# Mutational analysis of an antibody Fv designed against YcgZ

The target was the two-component-system connector protein YcgZ from Pantoea.

Target sequence: MPDKSSETLSCTLREQHLSDEAAIRYLTVGKIVCELMSAEKPINRKAICCKLLKRLEHAGCQEEERVYYRLIRMLFGRY

Starting Fv, with heavy (HC) and light (LC) chains each numbered sequentially: VH: EVKLEESGGGLVQPGGSMKLSCAASGFTFDDYLMNWVRQSPEKGLEWVAEIMSMGDISAIYYAESVKERFTILRDDSKSSVYLQMNSLRAEDTGIYYCSRPPDGDDEDYFMVMGVWGAGTTVTVSS VL: DIQMTQSPTSLSASVGETVTITCRTSENINDELTWYQQKQGKSPQVLVYNNDKLDDGVPSRFSGSGSGTQYSLKINSLQPEDFGTYYCQHYYRLPWTFGGGTKLEIK

Co-folded model of the target and the binder:
Amino acid sequence: MPDKSSETLSCTLREQHLSDEAAIRYLTVGKIVCELMSAEKPINRKAICCKLLKRLEHAGCQEEERVYYRLIRMLFGRY
Amino acid sequence: EVKLEESGGGLVQPGGSMKLSCAASGFTFDDYLMNWVRQSPEKGLEWVAEIMSMGDISAIYYAESVKERFTILRDDSKSSVYLQMNSLRAEDTGIYYCSRPPDGDDEDYFMVMGVWGAGTTVTVSS
Amino acid sequence: DIQMTQSPTSLSASVGETVTITCRTSENINDELTWYQQKQGKSPQVLVYNNDKLDDGVPSRFSGSGSGTQYSLKINSLQPEDFGTYYCQHYYRLPWTFGGGTKLEIK
């Protein structure tokens, strides 16, 4: 159980696999979807984007901010 | 034909205000994030502001040099984005462009300024 | 802010020559770089994005290369329509910043 990485996952991206940023983006979306499901909230583009904006507001490092910014831009421009 | 057309530039004194408009046509405006970029001989190309909107949600970002003086706005019903510029300074002089991402499936396209307008010139001089 | 340093600032070359323009960055930008061409009196136009991906409709004589903090745009077999100013720009993190430009004059 990788419990130690839940709060610092984004800040340790450089140490683990920074070249694997697409995989981290996919993981981030997956975690957000699971959060929405657990809260019995709708899973849609707007709900995911609201979660990302909140995560961006509380981001602890530039690497974390990059992940959230890129996802937000993809979701706002996605059709 | 996809077009972006800026307007509203001109001569203004330091400390003055000006509002730029960017009218979009030929695409579904609501689907695109929009940027303002300016260009001057002294500083070259300089990103100014970005607006992303999805219904009642928006994300807006500014270059530090214009933060709290400029306001980016969009009106999807008019297919337009605006830049309200207050407390203008000489260093704000330049050609102002609006831009949107290119069309396509590449995930990097949302990070690229693909379509640009022709620009409108702002001159801040006493 | 990530600084983008282009070299040379200007260069002159003959039609048919090959030229290379360099963009150095103050930190690793992970290939997240776009090259623009701006012809006099016109707005910038995308040539290359993500370091080495040619935008649609751009002639294959343009190519991007590099990694980390050093990137290049190569133009093979220069044509008269290639003169203008070339800019690099990163999209790694806000704020988005541009290089100072390289003016290419055709002899």

Every structure and binding outcome described here came from computation rather than experiment.

## Contacts around target Y69, R73 and R78

The HC N35R, LC L94A mutant was evaluated, and the predicted verdict was detrimental. Alanine lost the packing that LC L94 had made against target Y69, and HC R35 found no stable partner. The pose shifted, and target R73 lost its salt bridge to HC E50 and its contact with HC L33. Either the missing hydrophobic bulk or the positive charge added near R73 could have been responsible. The starting design remained the parent sequence.

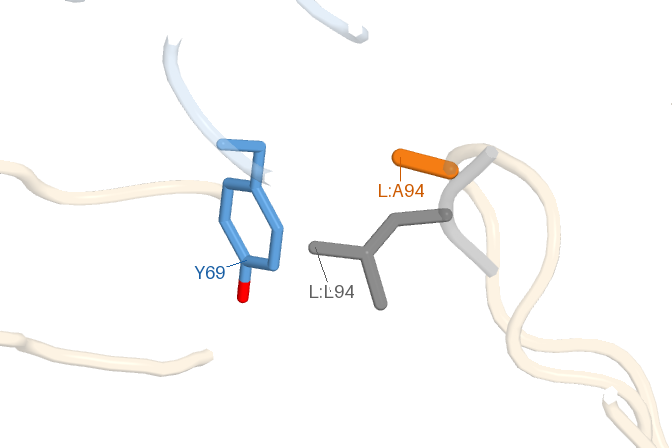
LC L94A is shown with target Y69, with the old side chain in gray, the new one in orange and target residues in blue. In every panel, a dashed line is a polar contact in that particular model; some don't hold up in repeat predictions, and the text doesn't count them.

Next came HC L33M, which left predicted binding about the same. Methionine lay against target R73 as leucine had, suggesting that either hydrophobic side chain could cover the aliphatic stem of the arginine. The mutation was not kept.

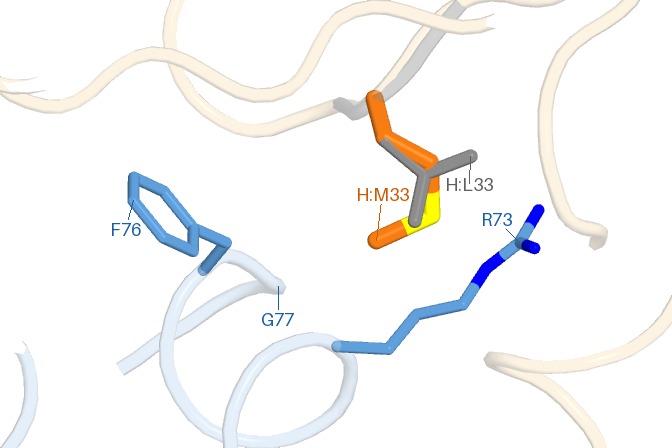
HC L33M is shown with target R73, F76 and G77.

Per the model, binding after HC D31E, HC F110D and LC N30Q moved upward relative to the parent sequence. HC F110 had rested against target R73, M74, G77 and R78. Aspartate preserved the backbone hydrogen bond to R73 and formed salt bridges with both arginines. HC residue 31 switched from target Y79 to R78, while LC residue 30 stayed peripheral, and LC E32 no longer sat close to the like-charged target E21. Better charge matching plausibly explained the gain, although no mutation was isolated. All three entered the parent sequence.

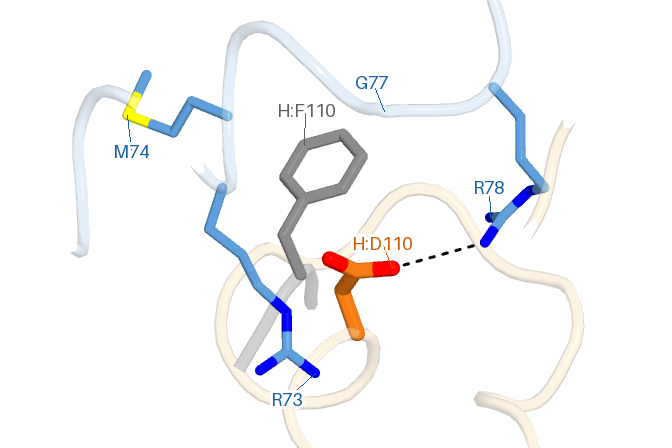
HC F110D is shown with target R73, M74, G77 and R78.

The combination of HC E31D, M52Q and S58V seemed to hurt predicted binding. HC M52 had touched target Y69, I72, R73 and F76, whereas the more polar glutamine reached only F76. The shorter HC D31 lost target R78, and HC V58, like serine, only grazed target L53. Two salt bridges also disappeared, from HC E107 to target R70 and from HC D110 to target R73. Reduced packing was a likely cause, and the parent sequence was retained.

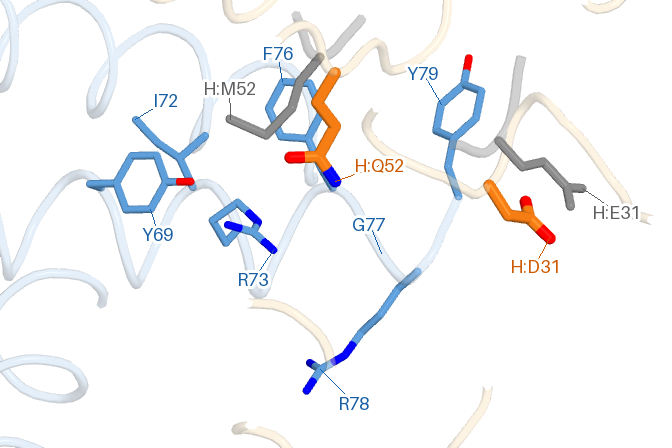
HC M52Q and E31D are shown with target Y69, I72, R73, F76, G77, R78 and Y79.

## The interface rim and target R66 and R70

For HC S58V with HC E107S, the computed verdict was inconsequential. Serine gave up the salt bridges from HC E107 to target R25 and R70, HC D110 lost its bridge to target R73, and HC V58 made no lasting contact. These ion pairs apparently contributed little, perhaps because water competes well for exposed charges. Neither mutation was adopted.

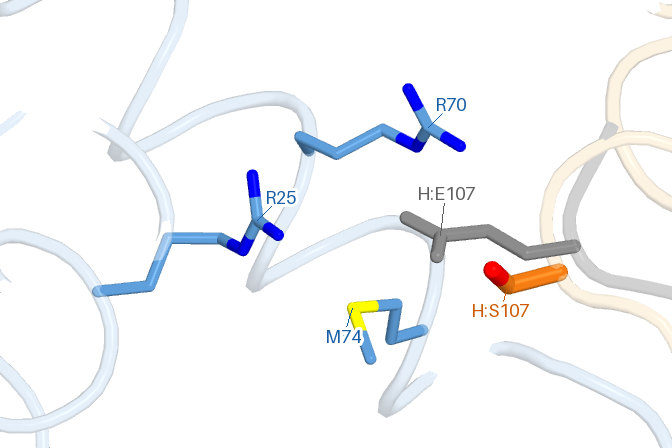
HC E107S is shown with target R25, R70 and M74.

The following mutant paired HC S58T with LC Y91S. It was predicted to hurt binding. The original residues had only brushed target L53 and R70, respectively, and neither replacement held a contact. Elsewhere, HC E31 lost target R78, HC M52 lost target Y69, and LC E32 again approached target E21. The LC Y91 ring may have supported the surrounding loops, but an effect of the threonine could not be excluded. The parent sequence stood.

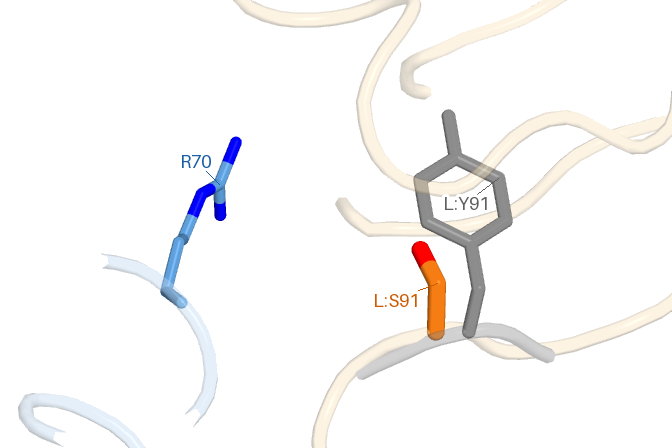
LC Y91S is shown with target R70.

After HC E31P, HC S53D and LC L94I, modelled binding fell below that of the parent sequence. Proline traded packing against target R78 for glancing contacts with R45 and F76. HC D53 placed a charge beside the nonpolar target F76, while LC I94 still met target Y69. LC R93 also lost its hydrogen bond to target Q62. A constrained CDR-H1 backbone or an unpaired carboxylate might have accounted for the decline, and the mutant was discarded.

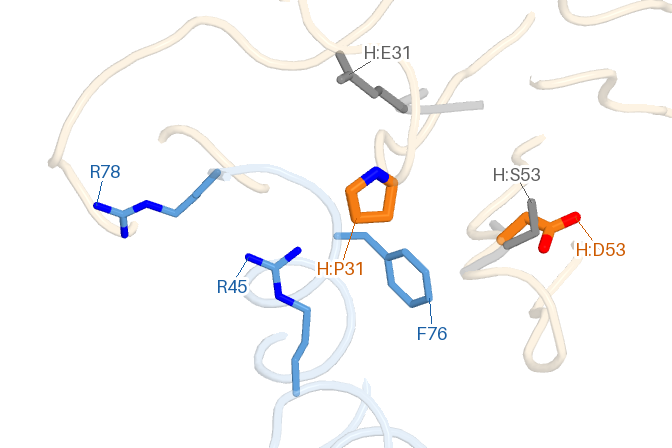
HC E31P and S53D are shown with target R45, F76 and R78.

Together, HC Y32Q, HC D103E and LC Y92D appeared to weaken computed binding. LC D92 kept the tyrosine's contacts with target R66 and added a salt bridge to it. Target R78, however, lost its packing with HC Y32, its marginal contact with HC residue 103, and its contact with HC E31, which paired with target R45 instead. The new salt bridges seemingly did not compensate for uncovering R78, and none of the mutations was kept.

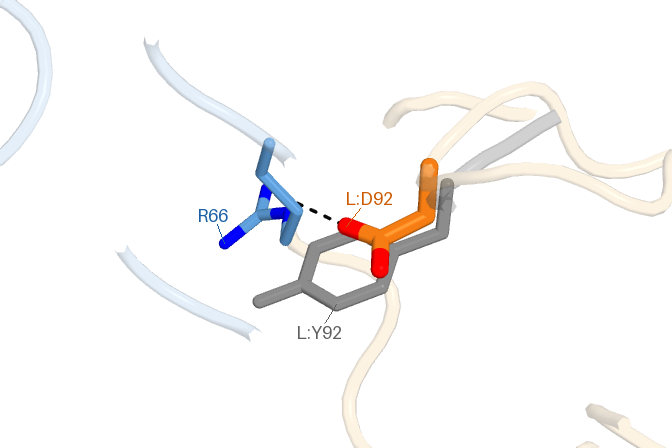
LC Y92D is shown with target R66.

HC S58V was then evaluated alone, and its predicted effect was inconsequential. Serine had scarcely reached target L53, and valine made no steady contact. The bridges from HC E107 to target R70 and from HC D110 to target R73 vanished here too, so their loss was unlikely by itself to explain the declines in other mutants. The parent sequence was unchanged.

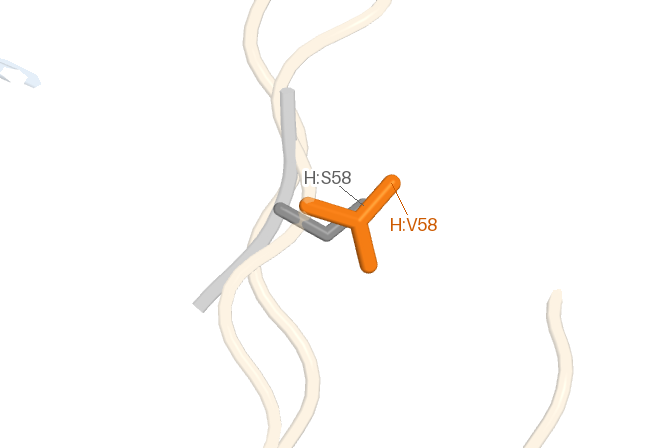
HC S58V is shown, with no target residue near enough to be drawn.

Another mutant combined HC Y32F and LC Y91F. It reduced predicted binding. Although each mutation removed only a hydroxyl, HC F32 no longer packed against target R78, and LC F91 stayed at the fringe of target R66 and R70. Salt bridges from CDR-H3 to target R25, R70 and R73 were lost, but that had been tolerated earlier. One or both hydroxyls may have helped to position the loops, and both tyrosines were retained.

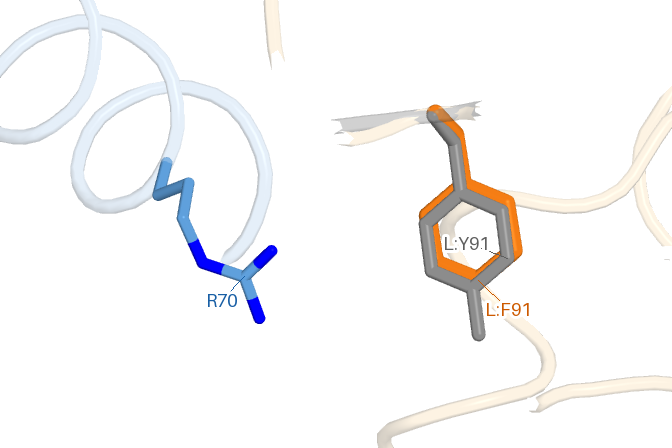
LC Y91F is shown with target R70.

## The CDR-H2 and CDR-L3 contact patches

According to the model, HC D56Y with LC R93T moved binding downward. Tyrosine removed the salt bridge between HC D56 and target K46 and supplied no contact in return. LC T93 touched target Q62 and R66 but lacked the arginine's hydrogen bond to Q62, and LC E32 again lay near target E21. Either lost polar interaction could have mattered. The mutant was not carried forward.

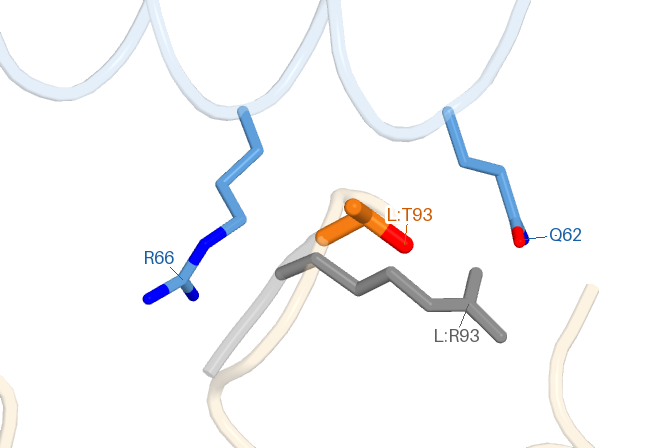
LC R93T is shown with target Q62 and R66.

The HC I57Y, LC R93S pair seemed to impair modelled binding. Serine preserved both the hydrogen bond and the packing with target Q62. The bulkier HC Y57 kept target C50 but left K46 for L53 and K54. HC D56 lost its bridge to target K46, and HC M52 lost target F76. This pointed to disruption of CDR-H2 as the likelier cause, and the parent sequence was kept.

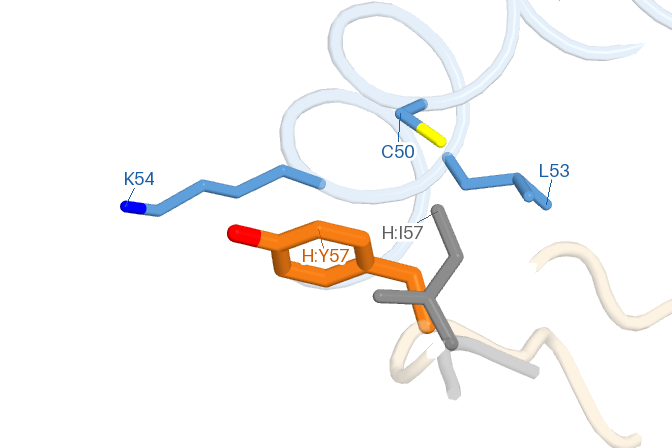
HC I57Y is shown with target C50, L53 and K54, with the old binder superimposed on the new pose.

For HC D30S with LC R93F, the predicted verdict was beneficial. Phenylalanine gave up the hydrogen bond to target Q62 but spread across Q62, E63 and R66. A neutral ring may have suited the aliphatic parts of these helical side chains, while removing a positive charge near target R66. HC residue 30 made no stable contact in either form, though an indirect contribution remained possible. Both mutations joined the parent sequence.

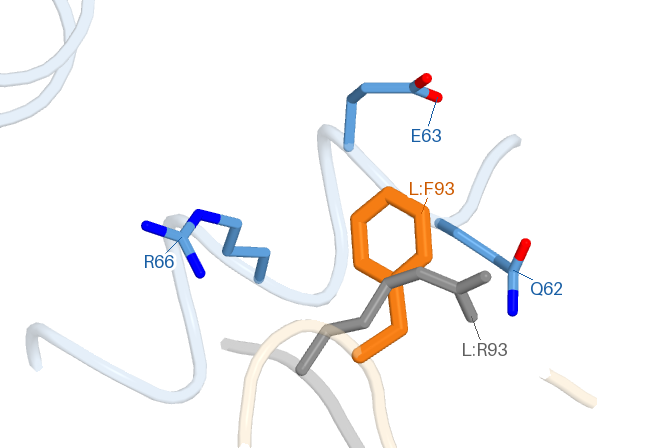
LC R93F is shown with target Q62, E63 and R66.

HC Y32F was next combined with LC F93H. The pair was predicted to hurt binding. Histidine restored a hydrogen bond to target Q62 but lost the packing with E63 and R66. HC F32 contacted target R78, which HC Y32 did not do steadily in this parent sequence. Broad packing at LC position 93 therefore appeared more valuable than the hydrogen bond, although HC Y32F had also featured in an earlier decline. Neither mutation was adopted.

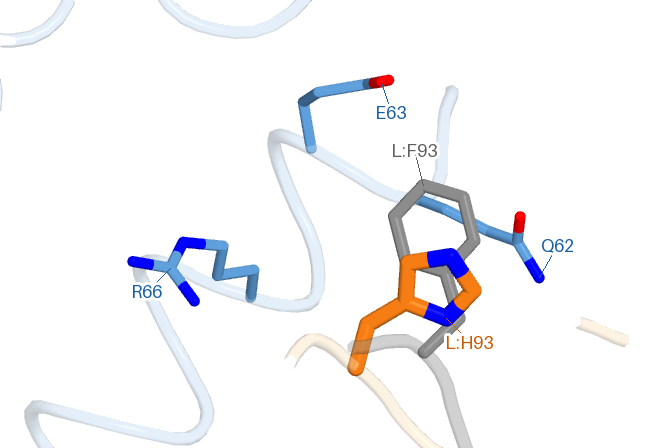
LC F93H is shown with target Q62, E63 and R66.

Per the model, binding after HC M52R rose above that of the parent sequence. Arginine kept the methionine's packing with target R73 and F76, lost that with Y69 and I72, and hydrogen-bonded to Y69 and the G77 backbone. Nearby, HC Y32 and L33 settled against target R78, with L33 adding a backbone-to-backbone hydrogen bond. These gains apparently outweighed the like charge of target R73 and several lost contacts, including the bridge from HC E107 to target R25. Unlike glutamine, arginine may have been long enough both to pack and to reach polar partners. The mutation was kept.

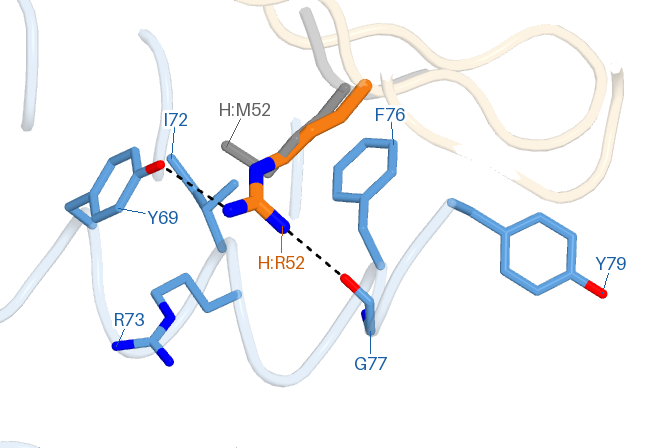
HC M52R is shown with target Y69, I72, R73, F76, G77 and Y79.

## The interface as a whole

The best design carried HC D30S, D31E, M52R and F110D together with LC N30Q and R93F. It was predicted to bind far better than the starting design, and its interface was modelled with confidence.

Final sequence: VH: EVKLEESGGGLVQPGGSMKLSCAASGFTFSEYLMNWVRQSPEKGLEWVAEIRSMGDISAIYYAESVKERFTILRDDSKSSVYLQMNSLRAEDTGIYYCSRPPDGDDEDYDMVMGVWGAGTTVTVSS VL: DIQMTQSPTSLSASVGETVTITCRTSENIQDELTWYQQKQGKSPQVLVYNNDKLDDGVPSRFSGSGSGTQYSLKINSLQPEDFGTYYCQHYYFLPWTFGGGTKLEIK

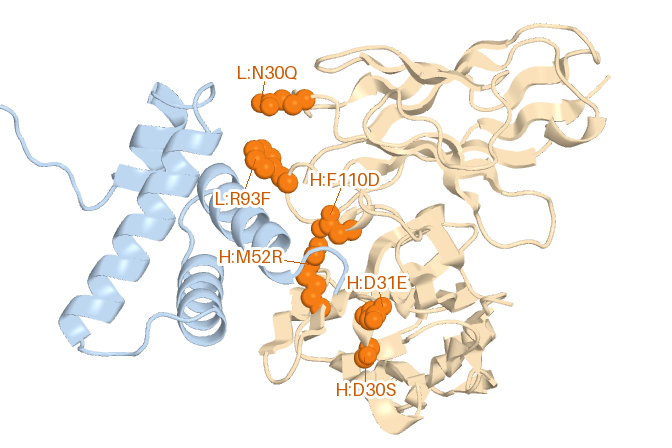
The final complex is shown with the target in pale blue, the binder in pale orange and side chains that differ from the start as orange spheres.

The predictions favored acidic side chains opposite the basic residues of YcgZ. In the final model, HC D108 and D110 paired with target R73, HC D56 with target K46, and LC E32 with target R66 and R70. Salt bridges were not equally useful, however, as those of HC E107 appeared dispensable.

The clearest preference, isolated by a single mutation, was for arginine at HC position 52, where it packed and donated hydrogen bonds among target Y69, F76 and G77. Less directly, the predictions favored phenylalanine at LC position 93 along target Q62, E63 and R66, and HC E31, Y32 and L33 around target R78.

The features to avoid were inferred only from combined mutations. They included glutamine at HC position 52, arginine at HC position 35, tyrosine at HC position 56 or 57, and replacement of HC Y32, LC Y91 or LC L94. Overall, the predictions favored a binder that matched the target's positive charges while staying closely packed around target Y69, F76 and R78.